# Nanobody mutations against a Vibrio lipoprotein-related protein

The target is a lipoprotein-related protein from Vibrio, and the binder is a 112-residue nanobody (VHH). All structures and binding effects here are computed rather than measured, so they may be mistaken.

Target sequence: MKRWMSIGLGVMAIGLSGCQSNEMQAMDKGASREQSVISGKVMYRERIALPDTAVLNVKLEDVSLADAPAKVLSEVELPTLGKQVPLAFTLPYDSEQIIDNHRYGLRIKIVDGERLLFINDYHIGVINDPESTDYVEAILKSAK

Starting nanobody: EVQLVESGGGLVQAGGSLRLSCVASGITLDEIQLAWYRQPPGNERDWVATIIGDKTFYADSVKGRFTVSRDNAKNTLYLQMNSLEPEDTATYYCWDLFYEIWGQGTLVTVSS

A model of the two together, with the target as the first chain:
Amino acid sequence: MKRWMSIGLGVMAIGLSGCQSNEMQAMDKGASREQSVISGKVMYRERIALPDTAVLNVKLEDVSLADAPAKVLSEVELPTLGKQVPLAFTLPYDSEQIIDNHRYGLRIKIVDGERLLFINDYHIGVINDPESTDYVEAILKSAK
Amino acid sequence: EVQLVESGGGLVQAGGSLRLSCVASGITLDEIQLAWYRQPPGNERDWVATIIGDKTFYADSVKGRFTVSRDNAKNTLYLQMNSLEPEDTATYYCWDLFYEIWGQGTLVTVSS
């Protein structure tokens, strides 16, 4: 209520707020180039062939809370079906769930049933990361 | 030998509808992940929609207006585009994640 009264202060301020709202909506629509998808390639350096049943799992996580489990915003499971690294992925996500100044990263695993084969052992920053927004090339390590 | 071929583009008035098709040859589209992208004139290629199994995902700019689907019997990916706006003017491409291939594109022009 009081925030709205401040925004509505004066006719020009109300009109500017309305224009700002339309401009922000137009900017969101005009920013259709801001995709709600992350793409990348996944590899590892070990000279180990993946079994045909291996699955690439990619999660988008909010990792801003150091003492809490990461919040998963999106997840895909991509059967490899005999493909070997480098493995391509795309990960759709709801851009409405992104909070400015939050830290987002990818958790990437290659699994075979319940067995973990490979995982990233470093932070793979995306979205709000200065190095990577929507494309990454990840190098995994053997889970041993 | 392996190709994705888009069709169904054309000139349409704002508010109109088009249905795009992407037909695969040399491969089967019964795949893990298929997508539509578009490239507006003079701009970069933007993501439009993705289908993974029976789940669909849409860019915010097309949500509620566009529908992605596939017909495995016809080896074809579809994009139904309703309530078209001039900003939807672009060359539309299909993409297959497993084979990492693009189609050649089909031009959609939406006039006001």

Residues are numbered sequentially along each chain, not by an antibody scheme.

The starting design lies across the target's strands and an adjoining loop. In CDR1, I32 rests on target L78 and P79, while Q33 hydrogen-bonds to target T90, including its backbone. Framework W47 covers target Q35, S36, V37 and P92, and CDR2 residues T50 and F57 also meet P92. Framework D60 hydrogen-bonds to target S95 but sits near the like-charged E96.

In CDR3, L97 lies against target L78, A88 and F89. F98 contacts the target loop at L81 and K83, with a backbone hydrogen bond to K83. E100 touches target A88 and forms salt bridges with K41 and K83.

Each round mutates the working design, meaning the best so far, and is compared with it. All mutations are in the binder.

## Round 1: Q33E+F57W+F98D+E100Y

Carrying Q33E+F57W+F98D+E100Y, the binder is predicted to bind far worse than the starting design. No reliable pose emerges. Tyrosine at 100 gives up the charge that pairs with target K41 and K83, and aspartate at 98 replaces a ring against target L81. Either could be costly, but the changes facing target T90 and P92 may also contribute.

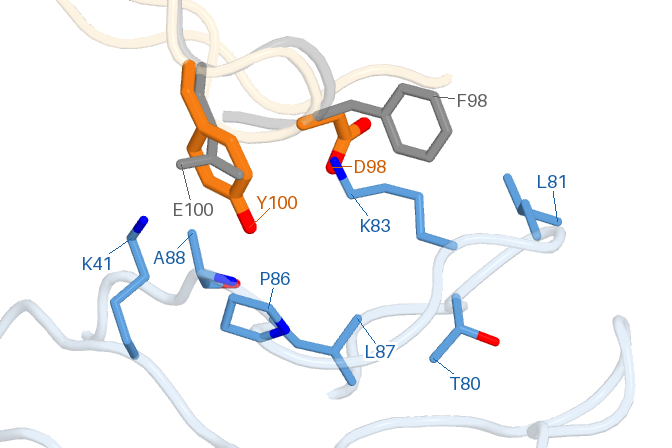
E100Y and F98D overlaid on the earlier pose near target K41, L81, K83 and A88, with old side chains gray, new ones orange and target residues blue. In every panel, a dashed line is a polar contact in that particular model; the text goes by what most predictions agree on, which may be fewer bonds.

## Round 2: Q33E+F98L

The predicted grip of the Q33E+F98L variant loosens greatly, and its placement is uncertain. Glutamate at 33 loses the amide's ability to donate a hydrogen bond near target T90, while leucine at 98 offers target L81 less surface. Their effects cannot be separated, and the starting design stays.

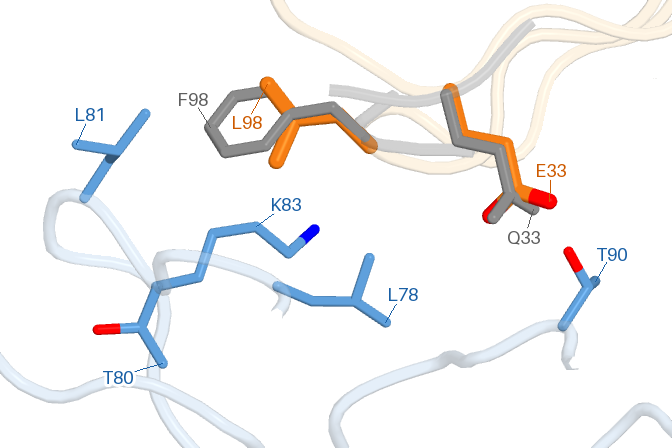
F98L and Q33E overlaid on the earlier pose beside target L78, L81, K83 and T90.

## Round 3: L97T+F98L

Once L97T+F98L is made, the modelled interaction is strengthened. The smaller T97 keeps target A88 and F89 but releases L78. L98 retains the loop contacts and backbone hydrogen bond, and adds target T80. The pose shifts, bringing binder Q33 and I52 onto target L78 as I32 leaves it. Trimming position 97 may allow this reseating, though neither mutation is tested alone. This becomes the working design.

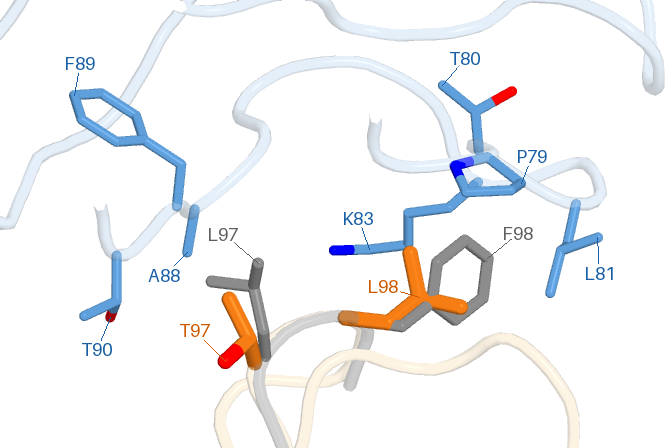
F98L and L97T near target T80, L81, K83, A88 and F89, with the old binder overlaid on the new pose.

## Round 4: D30S+E31D+I52V+L98P

For D30S+E31D+I52V+L98P, the predicted effect on binding is strongly unfavorable. P98 only grazes target P79, T80 and K83, and the backbone hydrogen bond disappears, plausibly because proline lacks an amide hydrogen and constrains the loop. V52 leaves target L78, D31 only brushes P79, and position 30 still has no lasting contact. In the shifted pose, binder Y99 gains contact and a hydrogen bond with target L81, apparently too little to compensate.

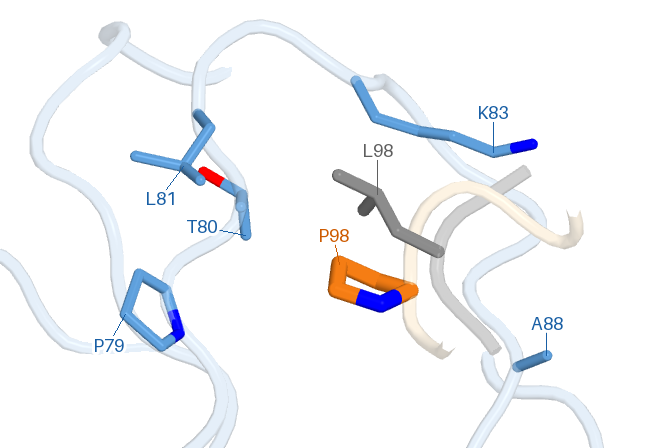
L98P beside target P79, T80, L81 and K83.

## Round 5: D30W+E31M

Think of D30W+E31M as a large predicted downgrade to binding. W30 reaches target L81, where aspartate had no stable contact, while M31 loses glutamate's faint touch on P79 and L81. These contacts do not explain so large a drop, but they show that a new hydrophobic contact is no guarantee of improvement.

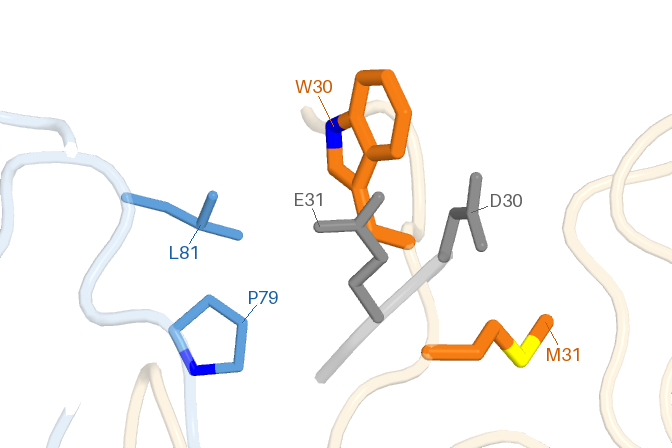
E31M and D30W near target P79 and L81.

## Round 6: E31R+I32L

E31R+I32L is predicted to be favorable for binding. R31 settles against target L81, which glutamate only brushed, perhaps helped by arginine's longer aliphatic stem. L32 skims L81 much as isoleucine did. The pose also shifts, so the gain cannot be assigned to arginine alone. Both mutations enter the working design.

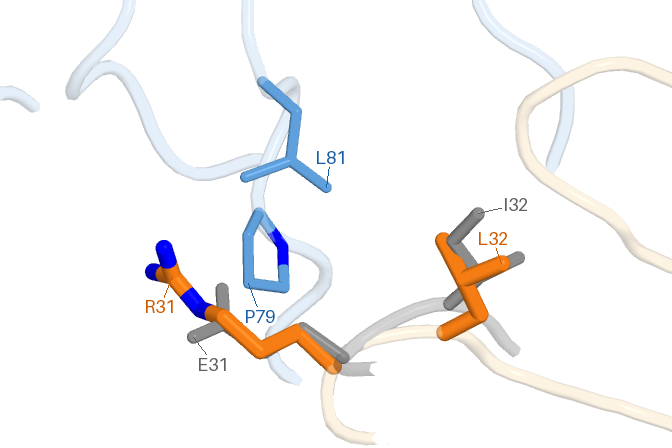
E31R and I32L near target P79 and L81.

## Round 7: R31E+Q33E

With R31E+Q33E, the binder is expected to bind far worse than the working design. No dependable pose is found. The pair removes the arginine lying on target L81 and charges position 33, which sits against target L78 and hydrogen-bonds to the backbone of T90. In this setting, the cost of shielding a carboxylate from water may go unrepaid.

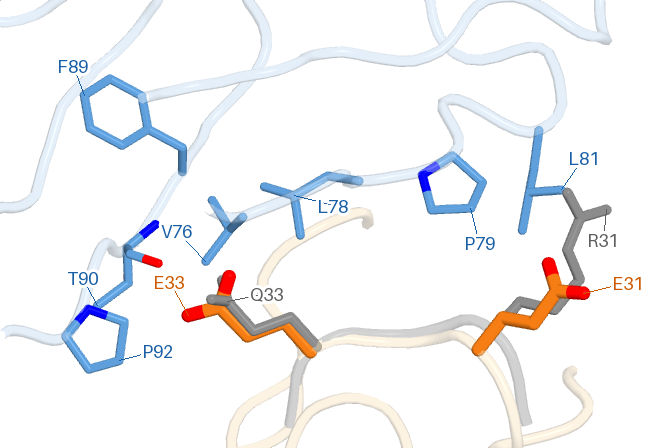
Q33E and R31E near target L78, P79, L81 and T90.

## Round 8: I52V+Y58R+L98I+E100W

The modelled hold of the I52V+Y58R+L98I+E100W variant weakens sharply, leaving no trustworthy pose. Tryptophan cannot replace E100's salt bridge to target K41, and isoleucine at 98 branches close to a backbone that bonds to target K83. Both are plausible liabilities. V52 also shortens a side chain that now rests on target V76, while position 58 had no regular contact to lose.

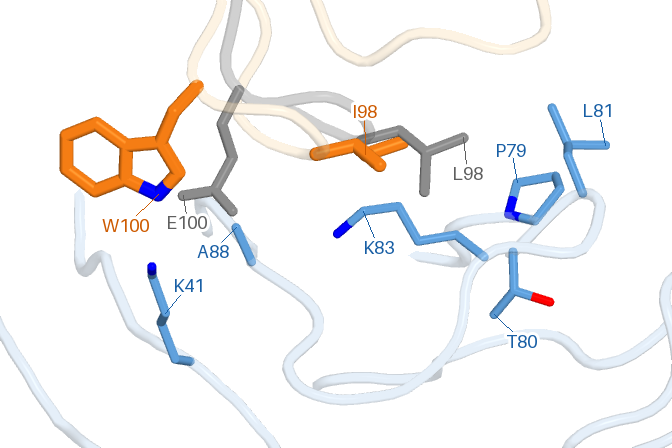
E100W and L98I overlaid on the earlier pose near target K41, L81, K83 and A88.

## Round 9: T50L+Y99L

After T50L+Y99L, the predicted interaction is severely undermined, and the binder's position is unresolved. T50 sits directly against target P92, where the larger leucine may not fit. Y99 only grazes target L81 and K83, although its ring could help shape CDR3.

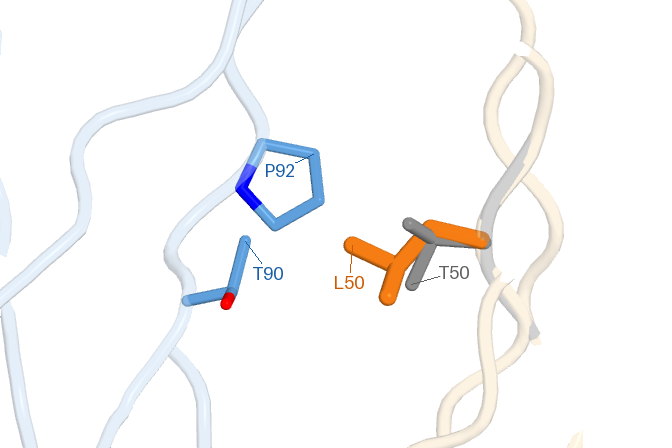
T50L overlaid on the earlier pose beside target T90 and P92.

## Round 10: L32E+F57V

The computed effect of L32E+F57V on binding is strongly unfavorable, with no credible pose. Valine removes the ring at 57 that lies on target P92, and aromatic rings generally pair well with proline. L32 makes only slight contact with target L81, but a charge there might disturb CDR1.

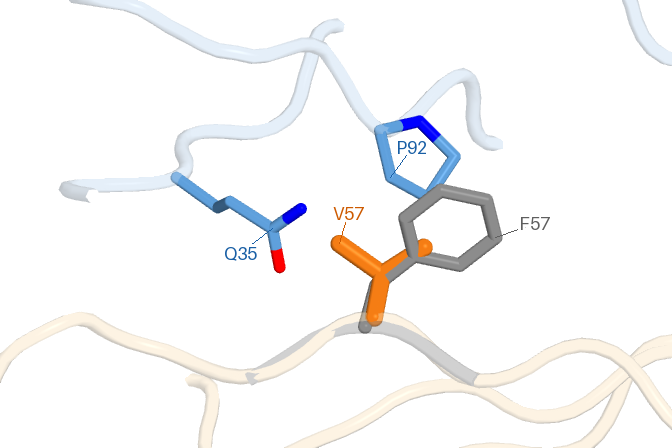
F57V overlaid on the earlier pose near target Q35 and P92.

## Round 11: I52F+Y99R

I52F+Y99R amounts to a major downgrade in predicted binding. The model cannot place this variant with confidence. Phenylalanine changes the shape presented to target V76, and arginine at 99 brings positive charge near target K83. Repulsion is one possible cause, but neither mutation is isolated.

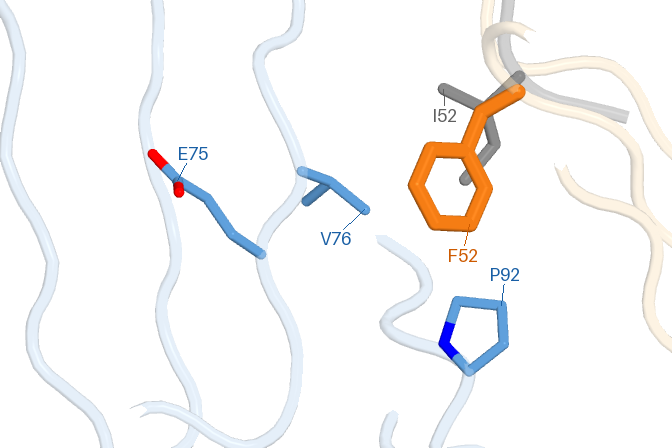
I52F near target E75, V76 and P92.

## Round 12: T50D+F57M+Y58T+L98V

T50D+F57M+Y58T+L98V is predicted to be highly unfavorable for binding. No convincing pose remains. Target P92 would face a charge at 50 and a flexible chain instead of a ring at 57, probably a poor match for its nonpolar surface. V98 offers less reach toward target T80, L81 and K83. Y58 had no persistent contact.

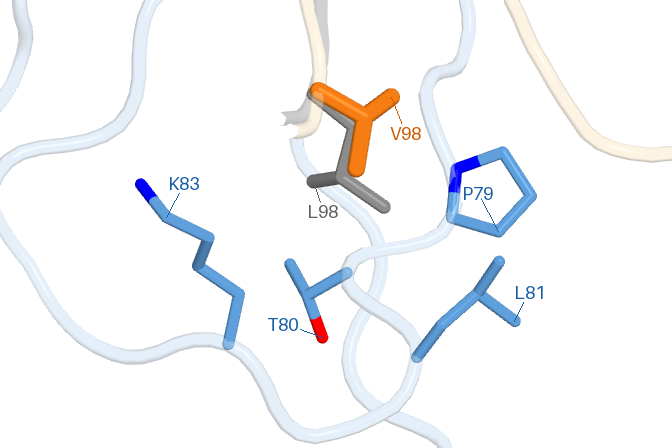
L98V overlaid on the earlier pose beside target T80, L81 and K83.

## Round 13: F57P+T97I

Carrying F57P+T97I, the binder is predicted to bind much more weakly than the working design. Its pose is again uncertain. Proline removes the aromatic contact with target P92 and may distort the CDR2 backbone. Isoleucine exchanges the hydroxyl of T97 for added bulk against target A88 and F89, which may hinder the present seating.

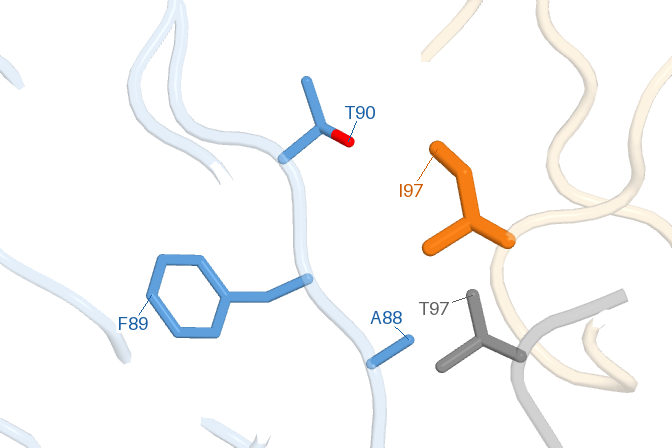
T97I beside target A88, F89 and T90.

## Round 14: I52Y+Y58R

The predicted grip of the I52Y+Y58R variant neither tightens nor loosens appreciably. Y52 keeps target V76, extends onto E77 and L78, and hydrogen-bonds to the backbone of E77. R58 gains a backbone hydrogen bond with target Q35, and as the pose shifts, binder Q33 adds a bond to T90.

The contacts do not explain the lack of gain. A ring can evidently fit at 52, so size alone is unlikely to account for round 11. The working design is unchanged.

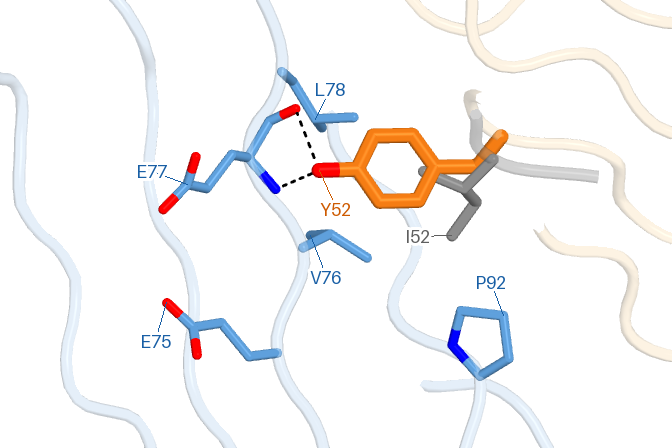
I52Y beside target V76, E77 and L78.

## Round 15: R31E+Q33E+I52V+L98F

Once R31E+Q33E+I52V+L98F is made, the predicted interaction is greatly strengthened. E33 keeps target L78 and the bond to the T90 backbone, and gains a further hydrogen bond to T90. V52 stays on target V76, F98 preserves the loop contacts, and E31 only brushes P79 and L81. The pose shifts, and binder K55 now hydrogen-bonds to the backbone of target E75.

R31E+Q33E fared badly in round 7, so adding V52 and F98 reverses the result. Together they may seat the binder so that E33's carboxylate is better satisfied. All four mutations are carried forward.

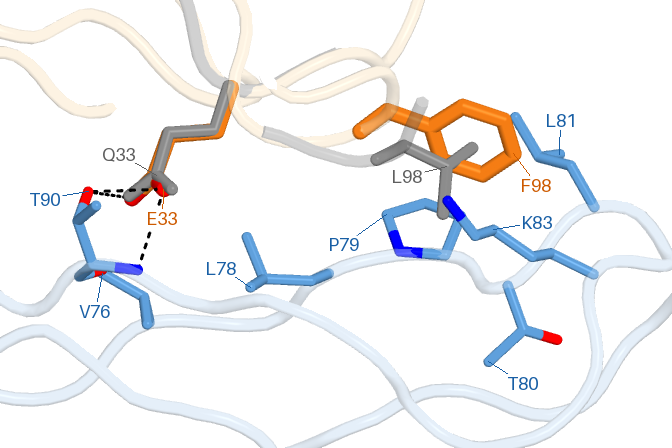
Q33E and L98F near target L78, T80, L81, K83 and T90.

## Round 16: V52F+Y58F+A59K+E100S

For V52F+Y58F+A59K+E100S, the modelled effect is strongly unfavorable, and no reliable pose results. Serine removes the salt bridge from position 100 to target K41, while phenylalanine at 52 may upset the new fit against target V76. Positions 58 and 59 had no lasting contacts, so any effect there is harder to interpret.

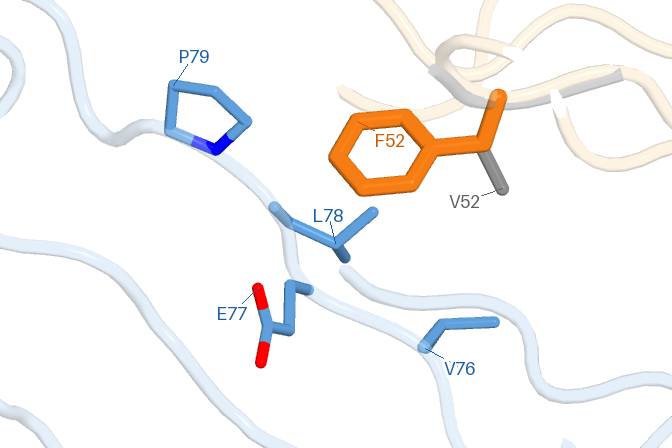
V52F overlaid on the earlier pose beside target V76, E77 and L78.

## Round 17: F57Y+T97E

Think of F57Y+T97E as a steep downgrade to expected binding. The pose is left undetermined. Glutamate at 97 would put a longer, charged side chain against nonpolar target A88 and F89. Tyrosine keeps the ring at 57, but its hydroxyl may be unwelcome near target V76 and P92.

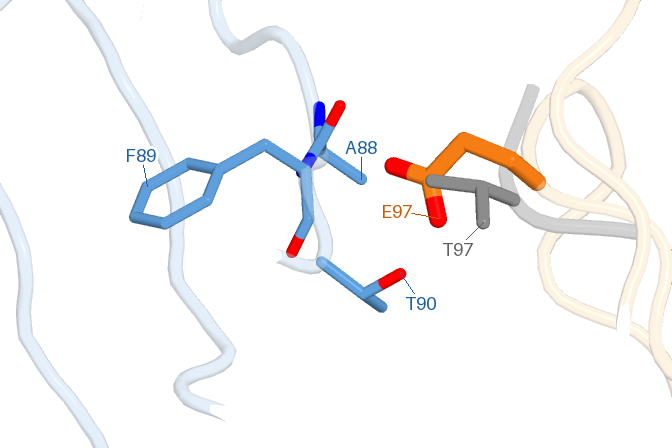
T97E overlaid on the earlier pose beside target A88, F89 and T90.

## Round 18: T50L+F98L

T50L+F98L is predicted to be very unfavorable for binding. No dependable pose is obtained. As in round 9, leucine at 50 may crowd target P92. Leucine at 98 served in earlier working designs, but every variant pairing it with E33 has fared badly, so losing the ring against the target loop could matter too.

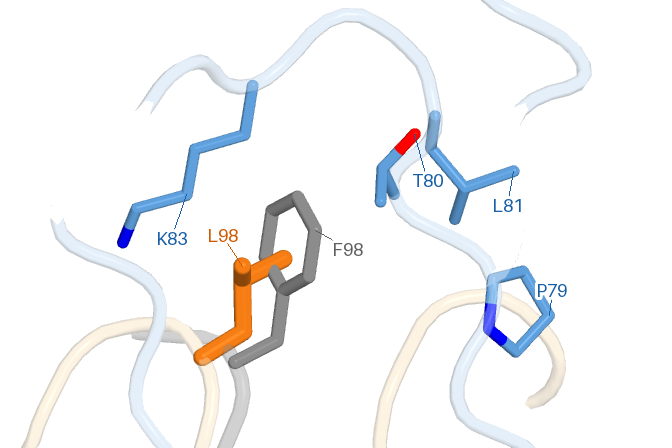
F98L overlaid on the earlier pose beside target T80, L81 and K83.

## The final design

The best design comes from round 15. It has a confidently modelled interface and is predicted to bind far better than the start. Its net mutations are I32L+Q33E+I52V+L97T, since positions 31 and 98 have returned to their original residues.

Final nanobody: EVQLVESGGGLVQAGGSLRLSCVASGITLDELELAWYRQPPGNERDWVATIVGDKTFYADSVKGRFTVSRDNAKNTLYLQMNSLEPEDTATYYCWDTFYEIWGQGTLVTVSS

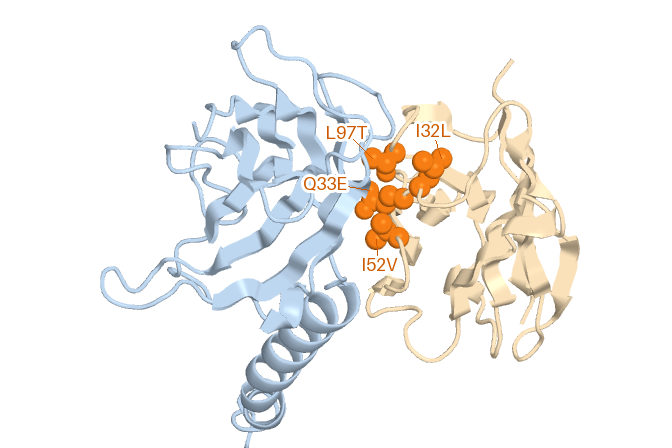
The final complex, with the target pale blue, the binder pale orange and side chains that differ from the start as orange spheres.

## What this target wants

The predictions favor nonpolar cover for target V37, V76 and P92, supplied by aromatic W47 and F57 alongside compact T50 and V52. Binder K55 adds a hydrogen bond to the backbone of target E75. Position 33 should lie against target L78 and hydrogen-bond to T90. Glutamine does this, while glutamate is favored only in the company of V52 and F98.

In CDR3, the predictions favor a small, uncharged T97 against target A88 and F89, and a negative E100 opposite K41. Position 98 needs a hydrophobic side chain on the T80, L81 and K83 loop, preferably phenylalanine in the final setting, with its backbone bond to K83 intact. Binder D60 remains near acidic target D94 and E96, a mismatch left untested.

The results argue against enlarging or charging 50, replacing F57, putting isoleucine or glutamate at 97, placing proline, aspartate or a beta-branched residue at 98, and removing the charge at 100. Each was tried only alongside other mutations, so these cautions are inferences. Here, predicted binding appears to depend more on how side chains fit together than on simply adding contacts.